The target is a phage tail collar domain-containing protein from Alphaproteobacteria; the sequence shown may be only one domain of it. The binder is a nanobody, a single antibody domain that reaches its target mainly through three loops, CDR1, CDR2 and CDR3. Structures and outcomes here are all computed; nobody has tested any of these effects in the laboratory.

Target sequence: MCLNPQTARAQVEPFIAQIATFGFNFCPNGWAPLNGQLIPINQNQALFALLGTYYGGNGTTNFALPTAKPIFSATGFPLTQCIALFGVFPSRN

Starting binder sequence: QVQLQESGGGLVQAGGSLRLSCAVSGSISSILRLGWYRQAPGKQREFVASITVIDLISYRDSVKGRFTISRDNAKNTVYLQMNSLKPEDTAVYYCNAFSESPRDPTSVDNYWGQGTQVTVSS

Backbone model:
């Protein structure tokens, strides 16, 4: 019998632009921190197609990511908030 | 696979209005972002307005409150209503689209129209 030919879980890849909080102090590969930084369009065209310049940027060479407020665990450890740069495109309904 | 055709440009006096249209054909269901850019002689092409598939609308600061982007899905057309036009708005206006790539579901293809001239005289 072959191994599971489809994902038994709903999704192994995030949605592009999905925001997640991680228990470690960095964003994993394919994610970026939410510091409102400008990033280049030419290396991030999929994310730009969804966000445009809604959070800032010139819309020609760059655009901005959102800024998130810091989140802390009950013991005061900072939790890392990140946005997915890759993944599946979301759709409404 | 996406084709864009602009129309509606022309000569108008300062303070006047124009409505640009961009007819969209081809793989319409794959379109993620539609927008308008402009290029004046001797300058770089610059962003004007856009609308994404998740209904995020953005404008260049210098056109906010004067320009409105909208879409008519029945006609597969995106519009740029330009009011209170100024001589600095003189440029060739280009329709732009980002669509899902048919070969790579995590990447996009970028399409441009041929442009339509807008001239605002004082």
């Amino acid at each position: 019998m072959c191994l599971n030919p489809q994902t038994a879980r709903a999704q192994v890849e995030p949605f592009i632009a999905q925001i997640a909080t991680f228990g470690f102090n960095f964003c994993p590969n394919g994610w970026a921190p939410l510091n409102g930084q400008l990033i280049p369009i030419n290396q991030n065209q999929a994310l730009f197609a969804l966000l445009g310049t809604y959070y800032g940027g010139n819309g020609t060479t760059n655009f901005a990511l959102p800024t998130a407020k810091p989140i802390f665990s009950a013991t005061g450890f900072p939790l890392t908030q990140c946005i997915a740069l890759f993944g599946v495109f979301p759709s409404r309904n | 696979q996406v084709q864009l055709q602009e129309s509606g440009g022309g000569l108008v006096q300062a303070g006047g209005s124009l409505r640009l249209s961009c007819a969209v054909s081809g793989s319409i269901s794959s379109i993620l972002r539609l927008g308008w850019y402009r290029q004046a002689p001797g300058k770089q092409r610059e962003f004007v307005a856009s609308i994404t598939v998740i209904d995020l609308i953005s404008y260049r600061d210098s056109v906010k409150g004067r320009f409105t982007i909208s879409r008519d899905n029945a006609k597969n057309t995106v519009y740029l209503q330009m009011n209170s036009l100024k001589p600095e708005d003189t440029a060739v206006y280009y329709c732009n689209a980002f669509s899902e790539s048919p070969r790579d579901p995590t990447s996009v293809d970028n399409y441009w129209g041929q442009g339509t001239q807008v001239t605002v005289s004082s």

Residues are numbered sequentially along each chain, so binder numbers differ from standard antibody schemes.

The target site combines a helical stretch, Gln45 to Leu51, with neighboring loops: Gly52 to Tyr54, Asn58 to Thr60, and a segment containing Gly87, Phe89, Pro90 and Arg92. It is largely greasy, with exposed backbone groups that can hydrogen-bond and one positive charge at Arg92.

In the starting model, binder CDR1 places Leu32 against target Ala49 and Phe89, and Arg33 against Phe48 and Ala49. In CDR2, Thr52 and Ile54 meet Leu50, Asp55 forms a salt bridge with Arg92, Leu56 sits against Leu51 and Tyr54, and Ser58 touches Thr53 while its side chain hydrogen-bonds to the backbone of Tyr54. In CDR3, Phe98 covers Gln45, Phe48 and Ala49, Glu100 lies against Phe89, and Val108 reaches Gln45, Ala46 and Phe89. Framework residues Tyr37 and Phe47 contact Gly59. Each trial below is compared with the running best, which at first is this starting design.

## Trial 1: Asn110→Trp

Predicted binding verdict, Asn110→Trp in the binder: much worsened. Position 110 is in CDR3, where the original Asn makes no steady contact with the target. The model finds no dependable placement for Trp either. A plausible reason is bulk: a large aromatic ring is hard to accommodate where a smaller side chain sat. The running best remains the starting design.

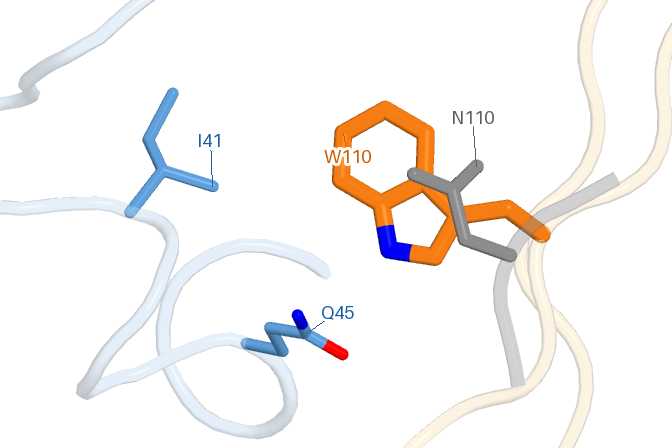
Close-up of Asn110→Trp, with the old binder side chain in gray, the new one in orange, and target residues Ile41 and Gln45 in blue. Each close-up shows one of several predicted models, with close polar atoms joined by dashes; the discussion ignores those that don't recur across predictions.

## Trial 2: Pro105→Ile

Engagement of the target by the Pro105→Ile variant is predicted to persist about unchanged. Position 105 lies in CDR3, at the margin of the interface. Pro only grazes target Phe89; Ile brushes Gly87, Val88 and Phe89 just as lightly. Ile is hydrophobic and suits greasy neighbors, but such glancing contacts probably contribute little. The substitution is not carried forward.

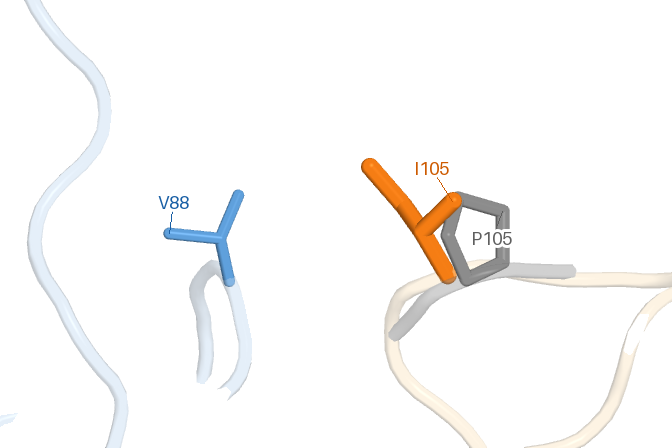
Close-up of Pro105→Ile in the binder, with target residue Val88.

## Trial 3: Ile54→Leu

Ile54→Leu on the binder: predicted binding up versus the running best. This CDR2 residue rests on target Leu50 before and after the change, so one hydrophobic side chain replaces another of equal size against the same greasy partner. Leu branches at a different point from Ile, which may let it fit Leu50 better, but the contacts themselves do not explain the gain. Leu54 joins the running best.

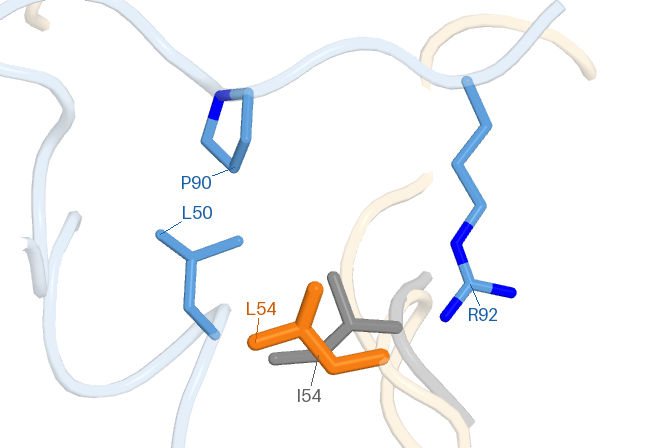
Close-up of Ile54→Leu in the binder, with target residues Leu50, Pro90 and Arg92.

## Trial 4: Phe98→Met

Relative to the running best, Phe98→Met is predicted to make the interaction with the target stronger. Position 98 is in CDR3, over the target helix. Phe covers Gln45, Phe48 and Ala49, and Met covers the same three. Elsewhere in the loop, binder Asn110, previously without a steady partner, now hydrogen-bonds to target Gln45. Met is hydrophobic but flexible and not aromatic, so it may keep the greasy contact while leaving the loop freer to adjust. Met98 joins Leu54 in the running best.

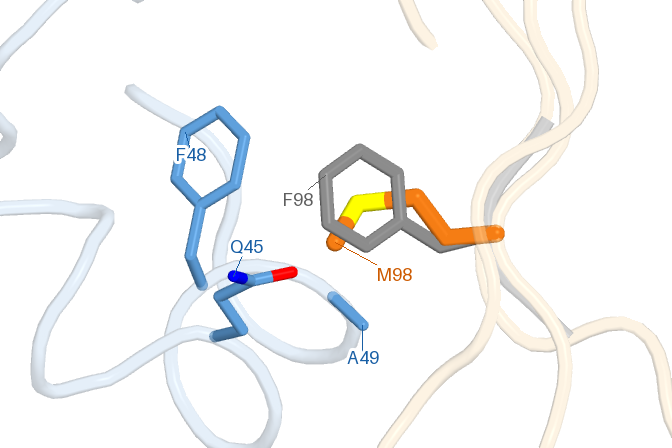
Close-up of Phe98→Met in the binder, with target residues Gln45, Phe48 and Ala49.

## Trial 5: Leu56→Thr

Predicted binding verdict, Leu56→Thr in the binder: much worsened. In CDR2, Leu56 lies against target Leu51 and Tyr54. Thr keeps Tyr54 but loses Leu51, and nearby the hydrogen bond from the Thr52 side chain to the backbone of Leu50 also disappears. Thr is smaller and more polar than Leu, so it probably fills this greasy spot poorly. Leu56 stays.

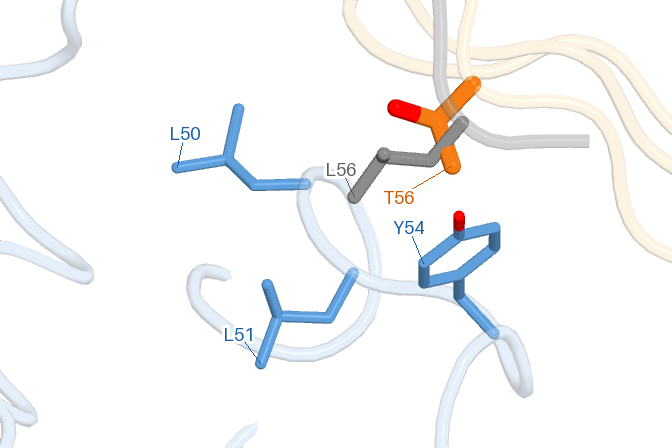
Close-up of Leu56→Thr in the binder, with target residues Leu50, Leu51 and Tyr54.

## Trial 6: Arg33→Asp + Thr106→Arg

Engagement of the target by the Arg33→Asp + Thr106→Arg variant is predicted to wane severely. Arg33, in CDR1, lies along target Phe48 and Ala49; Thr106, in CDR3, only skims Ala46, Gly87 and Phe89. Neither replacement settles into a reliable position in the model. Asp is short and negatively charged, so it probably cannot replace the long reach of Arg over these hydrophobic residues. Because the two changes came together, the loss cannot be divided between them. Neither is kept.

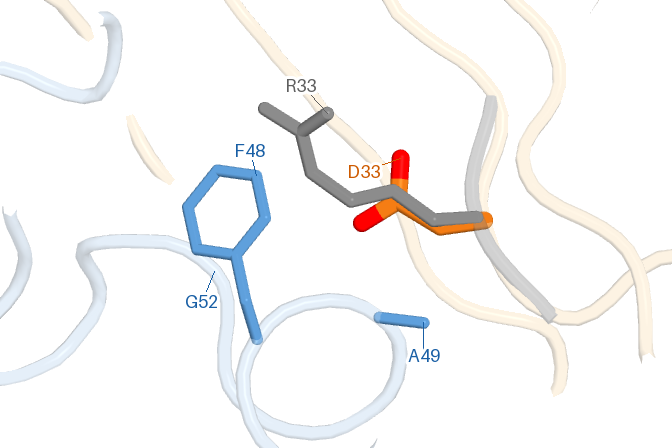
Close-up of Arg33→Asp, with the variant laid onto the earlier design's pose, and target residues Phe48, Ala49 and Gly52.

## Trial 7: Leu56→Val + Ser58→Gln

Leu56→Val + Ser58→Gln on the binder: predicted binding far down versus the running best. Both positions are in CDR2. Leu56 contacts target Leu51 and Tyr54, while Ser58 touches Thr53 and hydrogen-bonds through its side chain to the backbone of Tyr54. In the variant, neither new side chain has a trustworthy placement. Val is still hydrophobic but shorter than Leu, and Gln is bulkier than Ser; either mismatch could matter, and this pairing cannot say which does. The running best is unchanged.

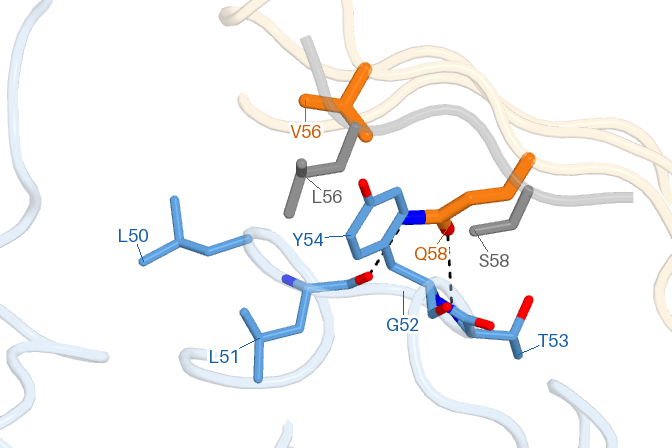
Close-up of Leu56→Val and Ser58→Gln in the binder, with target residues Leu50, Leu51, Gly52, Thr53 and Tyr54.

## Trial 8: Leu56→Arg

Relative to the running best, Leu56→Arg is predicted to make the interaction with the target much weaker. Arg at this CDR2 position still lies against target Tyr54 but, like Thr before it, loses Leu51. A new hydrogen bond between binder Ser58 and target Thr53 does not make up for this in the prediction. The likely problem is a charged side chain replacing a greasy one beside Leu51. Leu56 stays again.

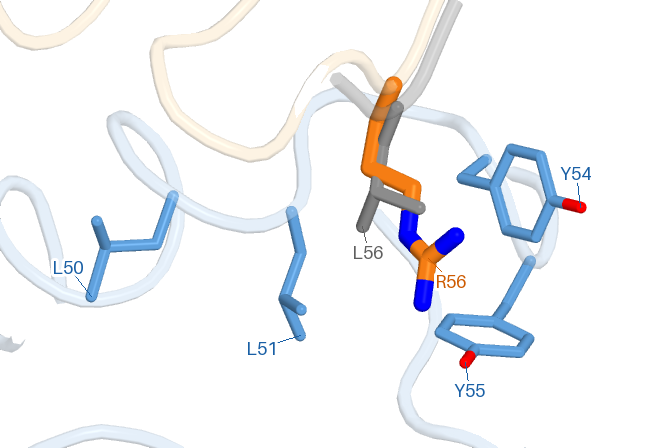
Close-up of Leu56→Arg in the binder, with target residues Leu50, Leu51, Tyr54 and Tyr55.

## Trial 9: Glu100→Met

Predicted binding verdict, Glu100→Met in the binder: steady. Glu100 is in CDR3, against target Phe89, and Met occupies the same place with the same partner. Exchanging a charged side chain for a hydrophobic one might be expected to suit an aromatic neighbor, yet any benefit appears too small to register. Glu100 remains in the running best.

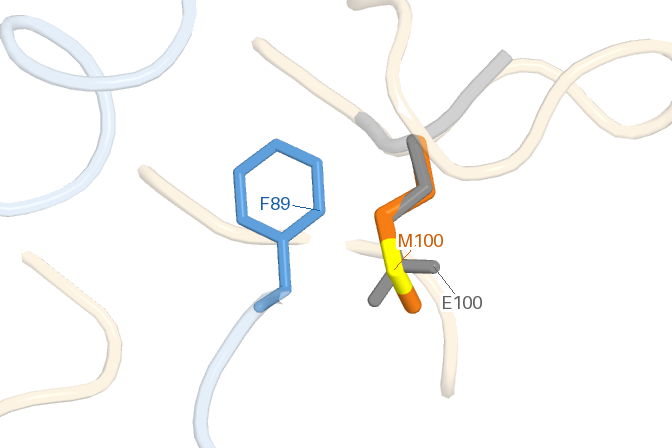
Close-up of Glu100→Met in the binder, with target residue Phe89.

## Trial 10: Ser58→Phe

Engagement of the target by the Ser58→Phe variant is predicted to wane severely. Ser58, in CDR2, sits close to target Thr53 and Tyr54. Phe has no settled position in the model, so the contacts made by Ser cannot be counted on. Size is the likeliest obstacle: a bulky ring replaces one of the smallest side chains. Ser58 stays for now.

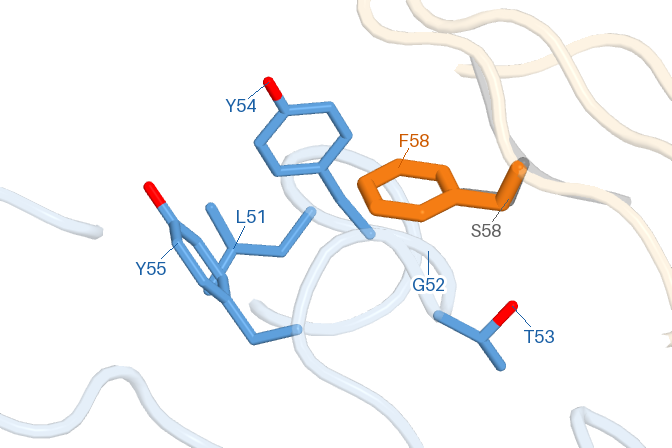
Close-up of Ser58→Phe, with the variant laid onto the earlier design's pose, and target residues Leu51, Gly52, Thr53, Tyr54 and Tyr55.

## Trial 11: Glu100→Pro

Glu100→Pro on the binder: predicted binding about flat versus the running best. In CDR3, Pro keeps the contact with target Phe89, and framework residue Phe47 additionally reaches Asn58. That extra contact brings no clear predicted benefit. As with Met, losing the charge of Glu costs nothing noticeable, which suggests that the charge does little here. The substitution is not carried forward.

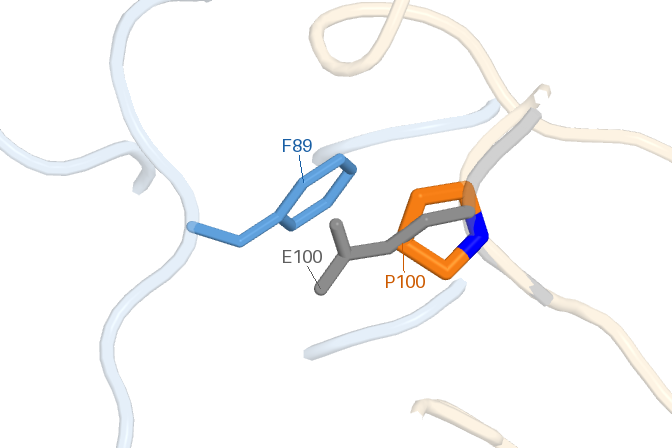
Close-up of Glu100→Pro in the binder, with target residue Phe89.

## Trial 12: Arg33→Gly

Relative to the running best, Arg33→Gly is predicted to make the interaction with the target much weaker. This trial changes CDR1 position 33 alone. Arg covers target Phe48 and Ala49; Gly, with no side chain to extend, merely grazes Ala49. Binder Val108 also loses Phe89, while Ser58 gains a hydrogen bond to the backbone of Thr53. The lost reach of Arg is the simplest explanation. Arg33 stays.

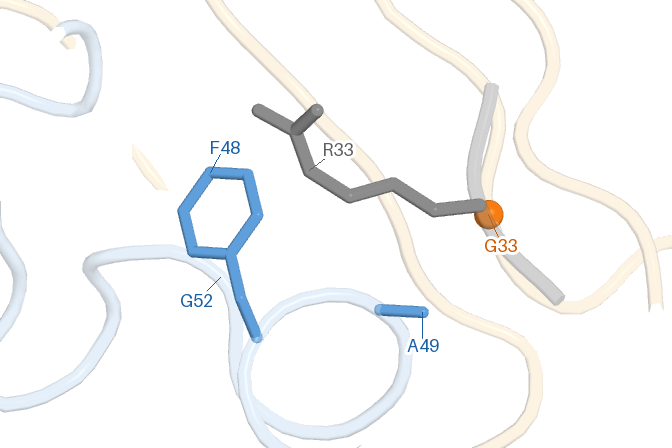
Close-up of Arg33→Gly in the binder, with target residues Phe48, Ala49 and Gly52.

## Trial 13: Thr52→Arg

Predicted binding verdict, Thr52→Arg in the binder: much worsened. In CDR2, Thr52 does two jobs at target Leu50: it touches the residue, and its side chain hydrogen-bonds to the backbone there. Arg cannot be placed with confidence, so neither job is assured. Arg is much larger and charged, which probably suits this snug, greasy spot badly. Thr52 stays.

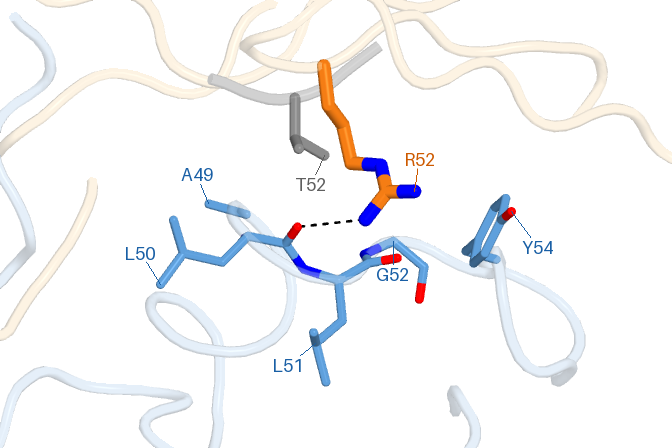
Close-up of Thr52→Arg in the binder, with target residues Ala49, Leu50, Leu51, Gly52 and Tyr54.

## Trial 14: Ser58→Gly + Glu100→Ile

Engagement of the target by the Ser58→Gly + Glu100→Ile variant is predicted to intensify. In CDR2, Gly58 only skims target Thr53 and gives up the hydrogen bond to the backbone of Tyr54. In CDR3, Ile100 keeps the contact with Phe89, now as a hydrophobic side chain against an aromatic one. Framework residue Phe47 also gains contacts with Thr53 and Asn58, perhaps because the smaller Gly leaves more room. The gain belongs to the pair, since neither change is tested alone. Both join Leu54 and Met98 in the running best.

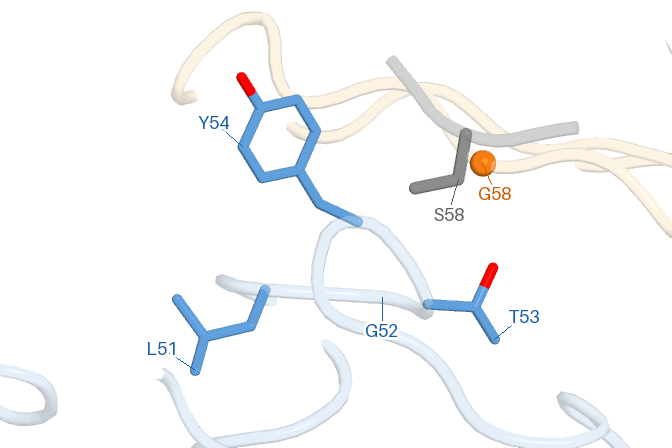
Close-up of Ser58→Gly in the binder, with target residues Leu51, Gly52, Thr53 and Tyr54.

## Trial 15: Val53→Ile + Gly58→Pro

Val53→Ile + Gly58→Pro on the binder: predicted binding down versus the running best. Both changes are in CDR2 and both add local contact. Val53 only grazes target Leu50 and Arg92, whereas Ile53 presses on Leu50; Gly58 skims Thr53, whereas Pro58 meets Thr53 and Tyr54. However, Phe47 loses Thr53 and Asn58, the contacts that arrived with the previous change. Pro is bulkier and more rigid than Gly and may disturb this arrangement, though Ile53 could share the blame. The running best is unchanged.

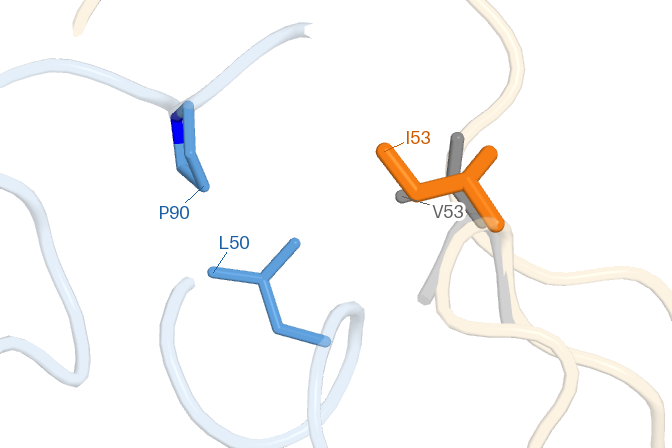
Close-up of Val53→Ile in the binder, with target residues Leu50 and Pro90.

## Trial 16: Leu32→Arg + Val108→Asn

Relative to the running best, Leu32→Arg + Val108→Asn is predicted to make the interaction with the target much weaker. Leu32, in CDR1, lies against target Ala49 and Phe89; Val108, in CDR3, lies against Gln45, Ala46 and Phe89. Neither replacement finds a dependable position. Two hydrophobic side chains that share Phe89 give way to a charged one and a polar one, a poor match for greasy surroundings. How much each contributes is unknown. Neither is kept.

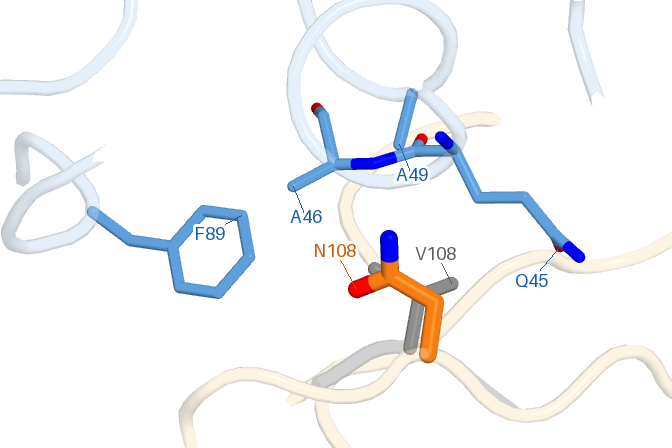
Close-up of Val108→Asn, with the variant laid onto the earlier design's pose, and target residues Gln45, Ala46, Ala49 and Phe89.

## The overall best

The overall best is the design reached in trial 14. It carries Ile54→Leu, Phe98→Met, Ser58→Gly and Glu100→Ile, and its predicted binding is far better than that of the starting design.

Final binder sequence: QVQLQESGGGLVQAGGSLRLSCAVSGSISSILRLGWYRQAPGKQREFVASITVLDLIGYRDSVKGRFTISRDNAKNTVYLQMNSLKPEDTAVYYCNAMSISPRDPTSVDNYWGQGTQVTVSS

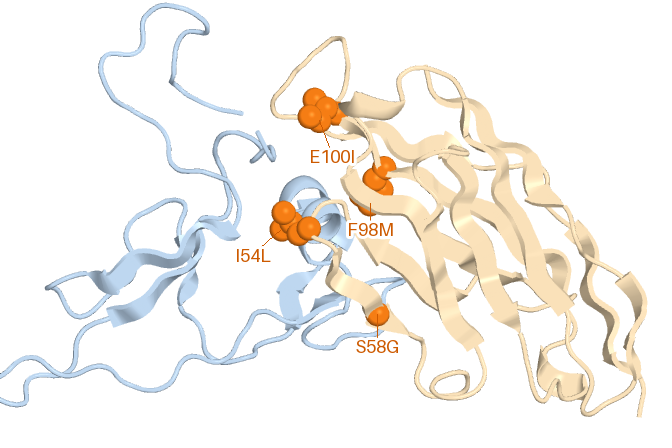
The whole final complex, with the target in pale blue, the binder in pale orange, and the side chains that differ from the start shown as orange spheres.

## What this target wants from a binder

The predictions favor a hydrophobic surface over the target's helix and Phe89, held in place by a few well-aimed polar contacts.

In CDR2, position 56 calls for Leu: Thr and Arg each lose target Leu51 and fare far worse, and Val does too, though only alongside another change. Position 54 suits Leu, slightly reshaped from Ile against Leu50. Position 52 favors Thr, small enough to fit and able to hydrogen-bond; Arg fares far worse. Position 58 seems to want something small. Phe alone is strongly unfavorable, and Gln and Pro appear in weaker combinations, while Gly belongs to a stronger one despite losing a hydrogen bond.

In CDR1, position 33 favors the long reach of Arg over Phe48 and Ala49, since Gly alone is far worse. In CDR3, Met works well at position 98. Position 100 tolerates Glu, Met and Pro alike against Phe89, and Ile is part of an improved pair. Position 110 is better left as Asn, which can reach Gln45, than filled with Trp.

Leu32 and Val108 are best kept hydrophobic, although they were only changed together. Asp55, paired with Arg92, was never varied, so its importance is presumed rather than probed.

The predictions advise against placing charge or bulk in the snug CDR2 positions, and against judging a change by added contacts alone: several variants gain a contact and still fare no better, or worse.